Client: The target is a bacterial DUF3617 domain-containing protein: MKQRRFSALCISTVLPLMLYGAAASGSEVKGAAILDHPCGKVAVKQMGLTHAGKMEEANQLTTKEMQEQWKSMPAKDRTMMSGMMKEMSQTEEQYSAAIKANGLLVVNGPSATLTVKKTTKDKNGSSTETMTQNFKIDGGQCLVSR

The starting antibody Fv, with heavy (HC) and light (LC) chains each numbered sequentially, is: VH: QVQLQESGPGLVKPSETLSLTCTVSGFTSYFASRHWVRQAPGKGLEWLGVIDLSRTTYYNTPFTSRLTISVDTSKNQFSLKLSSVTAADTAVYYCARGLLLTILHWGQGTLVTVSS VL: EIVLTQSPDFQSVTPKEKVTITCRASQSVKNYFHWYQQKPDQSPKLLIKHATDLESGIPSRFSGSGSGTDFTLTINSLEAEDAATYYCQQERGTKATFGQGTKLEIK

Computed backbone of the complex, before any changes:
Amino acid sequence: MKQRRFSALCISTVLPLMLYGAAASGSEVKGAAILDHPCGKVAVKQMGLTHAGKMEEANQLTTKEMQEQWKSMPAKDRTMMSGMMKEMSQTEEQYSAAIKANGLLVVNGPSATLTVKKTTKDKNGSSTETMTQNFKIDGGQCLVSR
Amino acid sequence: QVQLQESGPGLVKPSETLSLTCTVSGFTSYFASRHWVRQAPGKGLEWLGVIDLSRTTYYNTPFTSRLTISVDTSKNQFSLKLSSVTAADTAVYYCARGLLLTILHWGQGTLVTVSS
Amino acid sequence: EIVLTQSPDFQSVTPKEKVTITCRASQSVKNYFHWYQQKPDQSPKLLIKHATDLESGIPSRFSGSGSGTDFTLTINSLEAEDAATYYCQQERGTKATFGQGTKLEIK
């Protein structure tokens, strides 16, 4: 049984300008595969902890810089912010489903960015919300970052 | 002390994209929310949208197809782009900072006129 | 969508009088509710946060009350510099909204 080989297409890319040579790309992870990535697991866990009102545990999934900024807030502001974040949050199940349907994780070296789009339709029309979370990756561990 | 300053063209032609930048001086925090609000001449305040502490964006419903808010943390800046503008988009545009949706600090405002 | 309706739209007032402005939400916003003052040709300024908490630097003649759906801003002894437009804002949920504004003028 013979296998046929396709001829390679000749593609010439000459980018002498710094603008063209500065293109950077990260690896993209879409849909359900995000839930197997360490950053996807952290995103889902943090959302679920926030939804359960466990803000101190949720903040342990953030970088030291973010934890320090959280602690620097007056306690009254932290309480109000926690309540509002809980009201805006989703369950782990809901967020996992949203990530599967509309999630994109871009991993670029020690950093990653998760975006999740949600379109809501009501009698006033439709709206699209974009949820974005950034991560630092250190030694295989993902933490929510700035 | 936090200060905000809007910058960008004061005149935009119909059908083009309105583009503004807010420069923030002073304290920066992951927990700061970044808002755009506008006010048509003689009218009330209209909230356009926010990019929040996790860079999640929420847009007021009429603007979801035309509005983009983005942030550049390295420059302490955030931006507004509003596509396909008409005369109805003529307004004073304010950038603002807050905690979640509570607006604590307002920029000075910049008038943008949409005219041929 | 939460709609805020202010009353009155306009009020002409005499100095030293007590002024009351109301704001009604179409559904409960708990205390996720704020008042702003905008003087002519100026940016808005936060007066009261969380329905009742007077912002630092704001004169004590200003006060806020209410929770849920009905909110009131009170100026106990109006001064000339209080001539401005006043806006309520709610922040429950993912989107903020403003009331239509109440303009105060001095007689």

Consultant: Every structure and effect described here is computed rather than measured.

Client: What happens in round one, with F to V at HC position 31 and T to W at LC position 94?

Consultant: Computed binding goes down, so the start remains the current lead. In CDR-H1, F31 rests against target Q69, W70, M73 and M81; in CDR-L3, T94 touches target M88 and hydrogen-bonds to E129. The variant cannot be placed reliably, and neither mutation can be blamed alone.

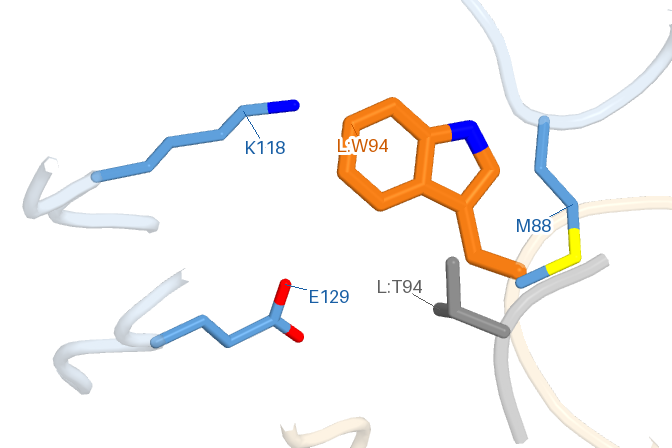
T to W at LC position 94 near target M88, K118 and E129, with the old side chain gray, the new orange and the target blue. Only one of the repeated predictions is pictured each time, with dashes for its possible hydrogen bonds; the description keeps to bonds found in a majority of the models.

Client: And F to W at HC position 31?

Consultant: It is predicted to be tolerated, without displacing the current lead. Tryptophan's position is uncertain, but another aromatic ring could plausibly cover the same largely nonpolar patch.

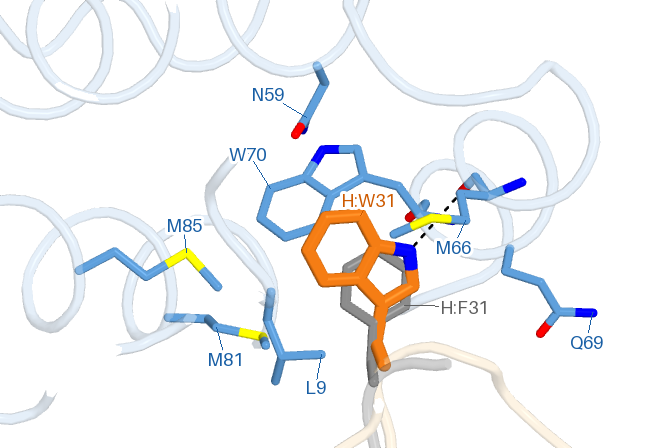
F to W at HC position 31, near target Q69, W70 and M81.

Client: What about L to V at HC position 100?

Consultant: Computed binding holds level, and leucine stays. This CDR-H3 residue meets target M81, M84 and M85. The shorter valine keeps M81 and M84, which apparently suffices.

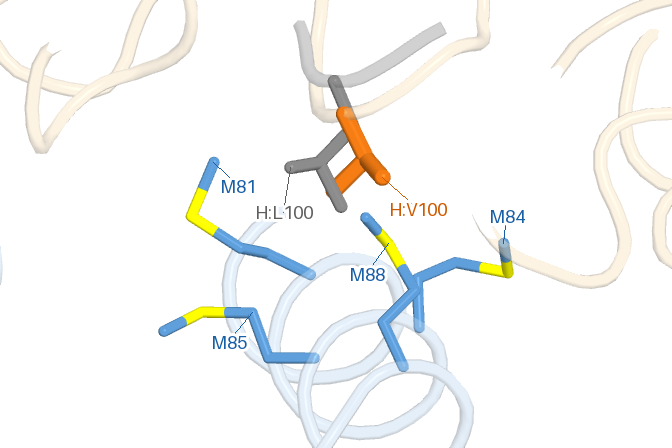
L to V at HC position 100, beside target M81, M84 and M85.

Client: Y to H at LC position 32?

Consultant: That is expected to hurt and is dropped. The CDR-L1 tyrosine lies against target M84 and E87. Histidine has no dependable pose; its smaller, more polar ring may cover the methionine less well.

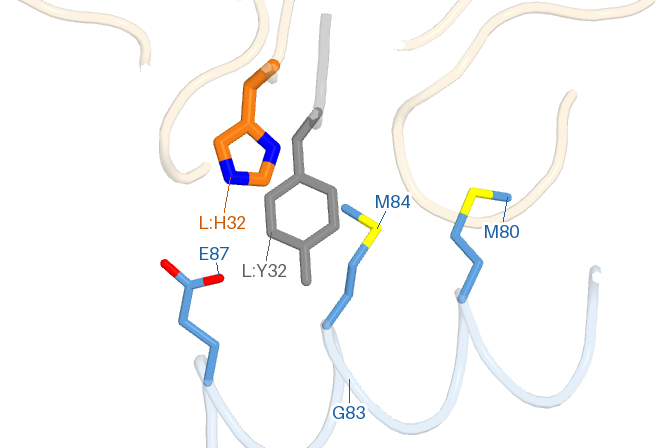
Y to H at LC position 32, beside target M84 and E87.

Client: How about R to G at HC position 55 with Y to M at HC position 58?

Consultant: The calculation favors this CDR-H2 pair, which becomes the current lead. The contacts don't explain why. Position 55 loses its backbone hydrogen bond to target T132, and methionine only grazes target E129, where tyrosine met both E129 and M88. LC T94 also loses target M88.

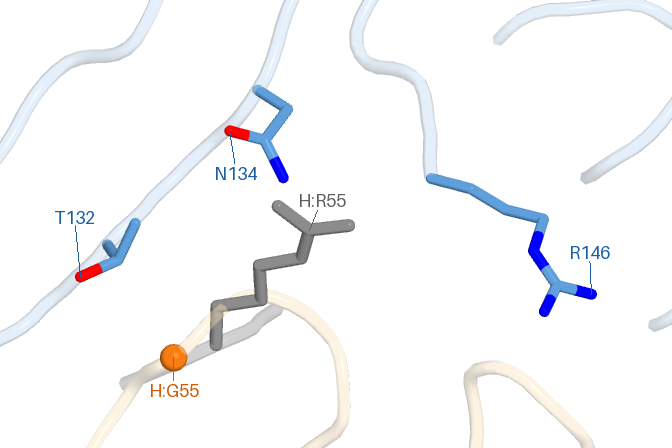
R to G at HC position 55, near target T132, N134 and R146.

Client: From there, S to I at HC position 54?

Consultant: Computed binding drops steeply, so serine stays. It hydrogen-bonds from CDR-H2 to the backbone of target T132. Isoleucine lacks the hydroxyl and might crowd that strand, though its placement is unresolved.

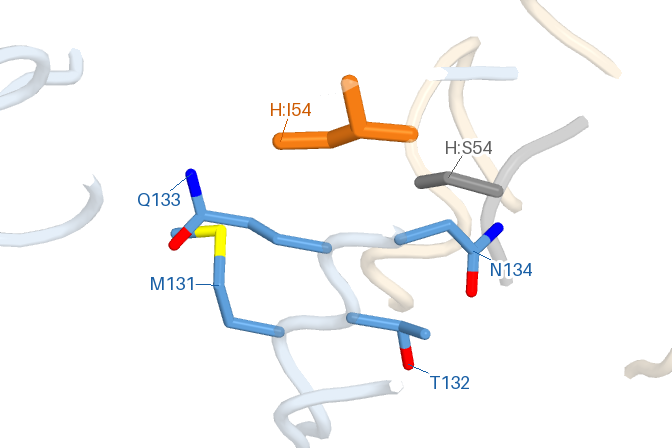
S to I at HC position 54, overlaid on the earlier pose near target T132 and N134.

Client: What does F to Y at HC position 31 do?

Consultant: It is predicted to be neutral and is not adopted. Tyrosine keeps phenylalanine's contacts and adds target M66, including a hydrogen bond to its backbone. Perhaps that bond only repays the cost of taking the hydroxyl out of water.

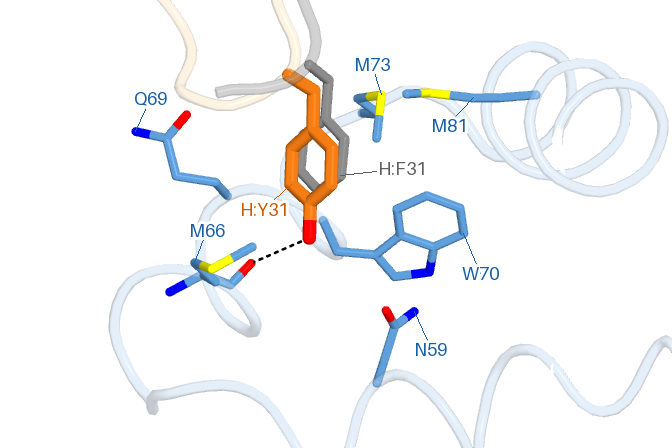
F to Y at HC position 31, among target M66, Q69, W70 and M73.

Client: And Y to D at LC position 32?

Consultant: This is predicted to be very damaging, and tyrosine remains. In the current lead its ring spans target M80, M84 and E87. No trustworthy pose emerges, but aspartate would presumably sacrifice methionine packing and bring negative charge near the glutamate.

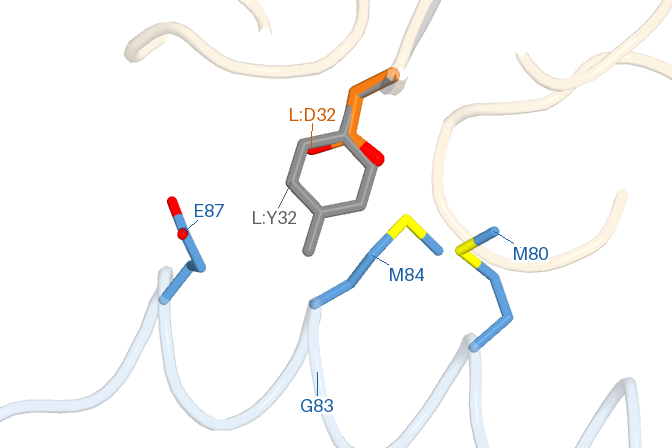
Y to D at LC position 32, overlaid on the earlier pose beside target M80, M84 and E87.

Client: What of L to Y at HC position 100 plus Y to F at LC position 32?

Consultant: The pair is strongly disfavored by the calculation and set aside. HC L100 contacts target M81 and M84, sharing the latter with LC Y32. Extra bulk at one site or the missing hydroxyl at the other could be responsible; the variant's geometry is uncertain.

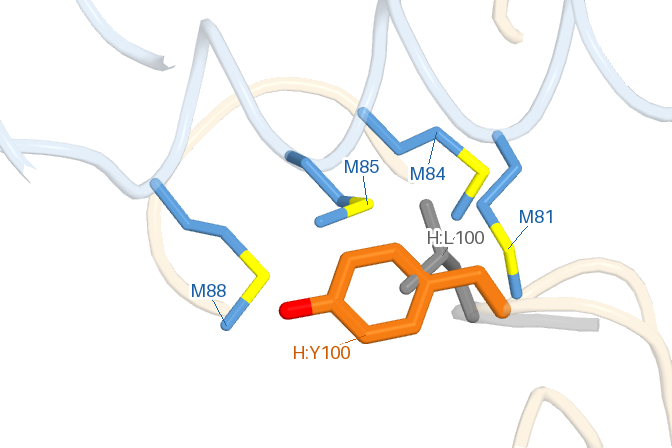
L to Y at HC position 100, near target M81, M84, M85 and M88.

Client: How does round ten go, with K to F at LC position 95?

Consultant: Computed binding falls, so lysine is kept. Neither residue makes a lasting target contact from this CDR-L3 position, leaving the loss unexplained.

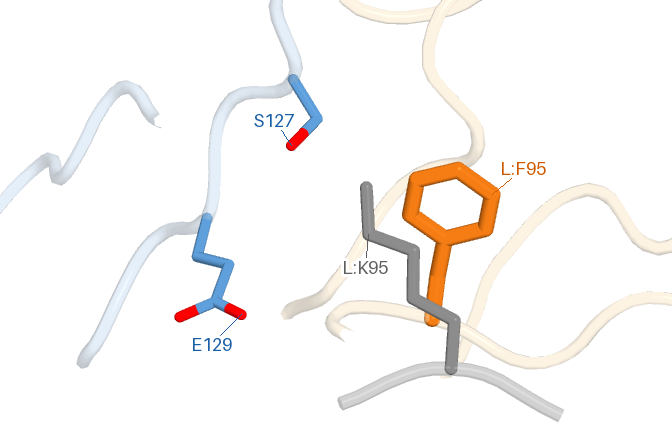
K to F at LC position 95, with target S127 and E129.

Client: G to H at HC position 55 together with T to N at HC position 56?

Consultant: Together they are predicted to be tolerated, leaving the current lead unchanged. Histidine, like glycine, has no stable partner. Asparagine preserves threonine's hydrogen bond to the target T132 backbone and adds packing against M131 and T132. However, the pose shifts and HC S54 loses its own bond there, possibly cancelling any gain.

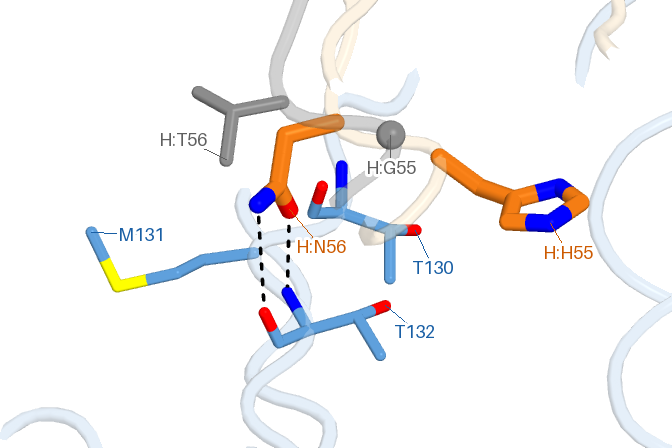
G to H at HC position 55 and T to N at HC position 56, beside target T130, M131 and T132.

Client: What about T to A at LC position 94?

Consultant: It is expected to hurt badly and is rejected. This threonine has no persistent target contact in the current lead, and the variant lacks a reliable pose, so contacts offer no explanation. Threonine may help shape CDR-L3.

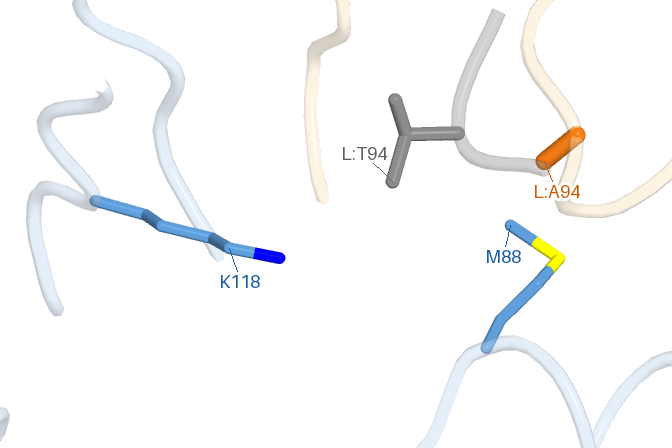
T to A at LC position 94, overlaid on the earlier pose near target M88 and K118.

Client: And L to F at HC position 53?

Consultant: Computed binding goes up sharply, making this the current lead. Leucine only brushes target R146, whereas phenylalanine reaches from CDR-H2 to target M66, M81 and R146. The larger ring probably fills space against the flexible methionines. HC Y30 also trades a hydrogen bond with target Q69 for one with the R146 backbone, and LC R92 gains packing against target E87.

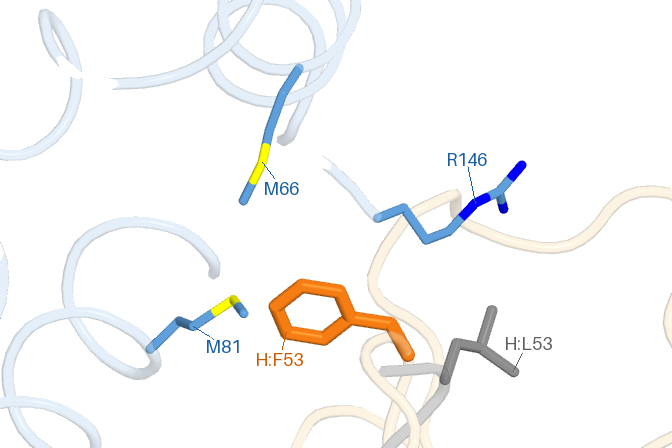
L to F at HC position 53, among target M66, M81 and R146.

Client: What about going back, M to Y at HC position 58?

Consultant: Computed binding hardly moves, and methionine stays. Both residues lean on target M88, although HC F53 loses target R146 in the variant. This hints that glycine drove round five's gain, but the background now differs.

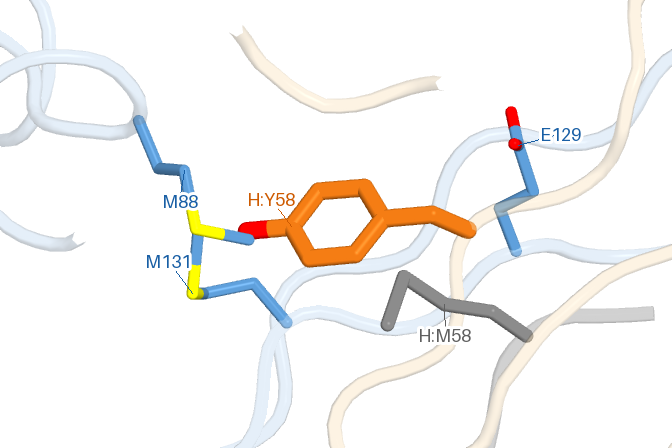
M to Y at HC position 58, near target M88, E129 and M131.

Client: F to G at HC position 31 with T to L at HC position 57?

Consultant: The calculation heavily disfavors them, so neither is kept. Glycine removes the ring that meets target M66, Q69, W70, M73 and M81, while T57 in CDR-H2 only skims target T130. The lost ring seems the likelier cause, but the mutations come together and yield no clear pose.

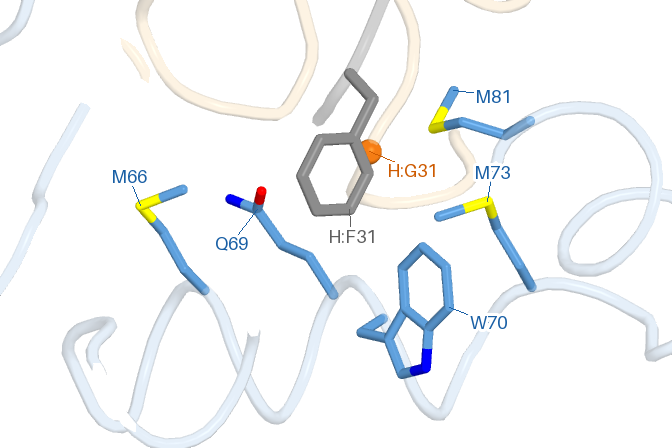
F to G at HC position 31, among target M66, W70, M73 and M81.

Client: How about A to N at HC position 32 with E to G at LC position 91?

Consultant: This combination is predicted to be advantageous and becomes the current lead. Neither residue at the CDR-H1 site steadily engages the target, and glycine in CDR-L3 retains little of glutamate's contact with target M84. Elsewhere, HC F53 exchanges target R146 for M85, and HC L101 gains target M88. Removing a charge beside the methionines may let the loops settle, though neither mutation is tested alone.

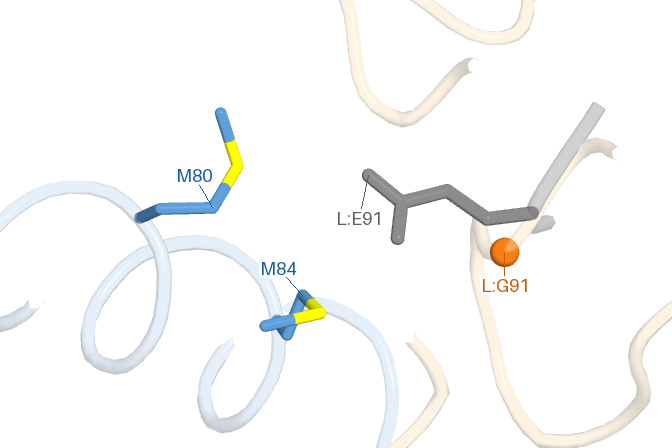
E to G at LC position 91, near target M80 and M84.

Client: And T to E at HC position 56 with Y to R at HC position 59?

Consultant: Computed binding goes far down, and the current lead stands. In CDR-H2, glutamate still touches target M131 and forms a salt bridge with K118, but loses threonine's bond to the T132 backbone. Arginine keeps the backbone bond to target E129 and replaces tyrosine's packing with a salt bridge. HC S54 loses its bonds to target T132 and N134, HC F53 swaps target M66 for M81, and LC K49 pairs with target D77. The new charge pairs apparently cannot replace the hydrogen bonds along the strand.

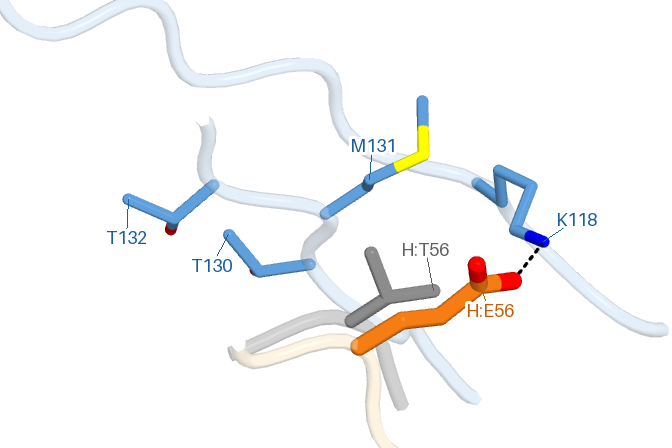
T to E at HC position 56, near target K118, M131 and T132.

Client: Which design comes out best?

Consultant: The one from round sixteen, with a confidently modelled interface and predicted binding far above the start. It carries HC N32, F53, G55 and M58, plus LC G91: VH: QVQLQESGPGLVKPSETLSLTCTVSGFTSYFNSRHWVRQAPGKGLEWLGVIDFSGTTMYNTPFTSRLTISVDTSKNQFSLKLSSVTAADTAVYYCARGLLLTILHWGQGTLVTVSS VL: EIVLTQSPDFQSVTPKEKVTITCRASQSVKNYFHWYQQKPDQSPKLLIKHATDLESGIPSRFSGSGSGTDFTLTINSLEAEDAATYYCQQGRGTKATFGQGTKLEIK

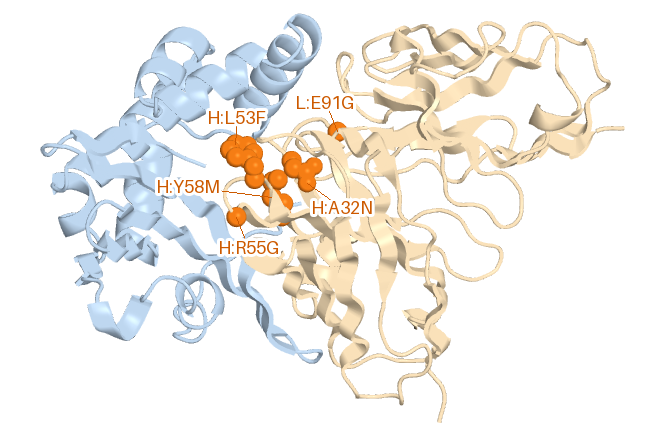
The whole final complex, with the target pale blue, the binder pale orange and side chains differing from the start as orange spheres.

Client: So what does this target want from a binder?

Consultant: The predictions favor nonpolar cover for its methionine-rich helices: an aromatic ring at HC 31, phenylalanine at HC 53, leucine or valine at HC 100, and tyrosine at LC 32. Along the target strand around T132, they favor small hydrogen-bonding side chains at HC 54 and 56. In the modelled complex, LC K30 and R92 pair with target E87, and LC D53 with target K76, though no round tests those positions. Glycines at HC 55 and LC 91 are favored, each as part of a double mutation.

The predictions argue against isoleucine at HC 54, histidine or aspartate at LC 32, and trading strand hydrogen bonds for salt bridges. They also favor keeping LC T94 and K95, where sparse contact does not make a residue safe to change.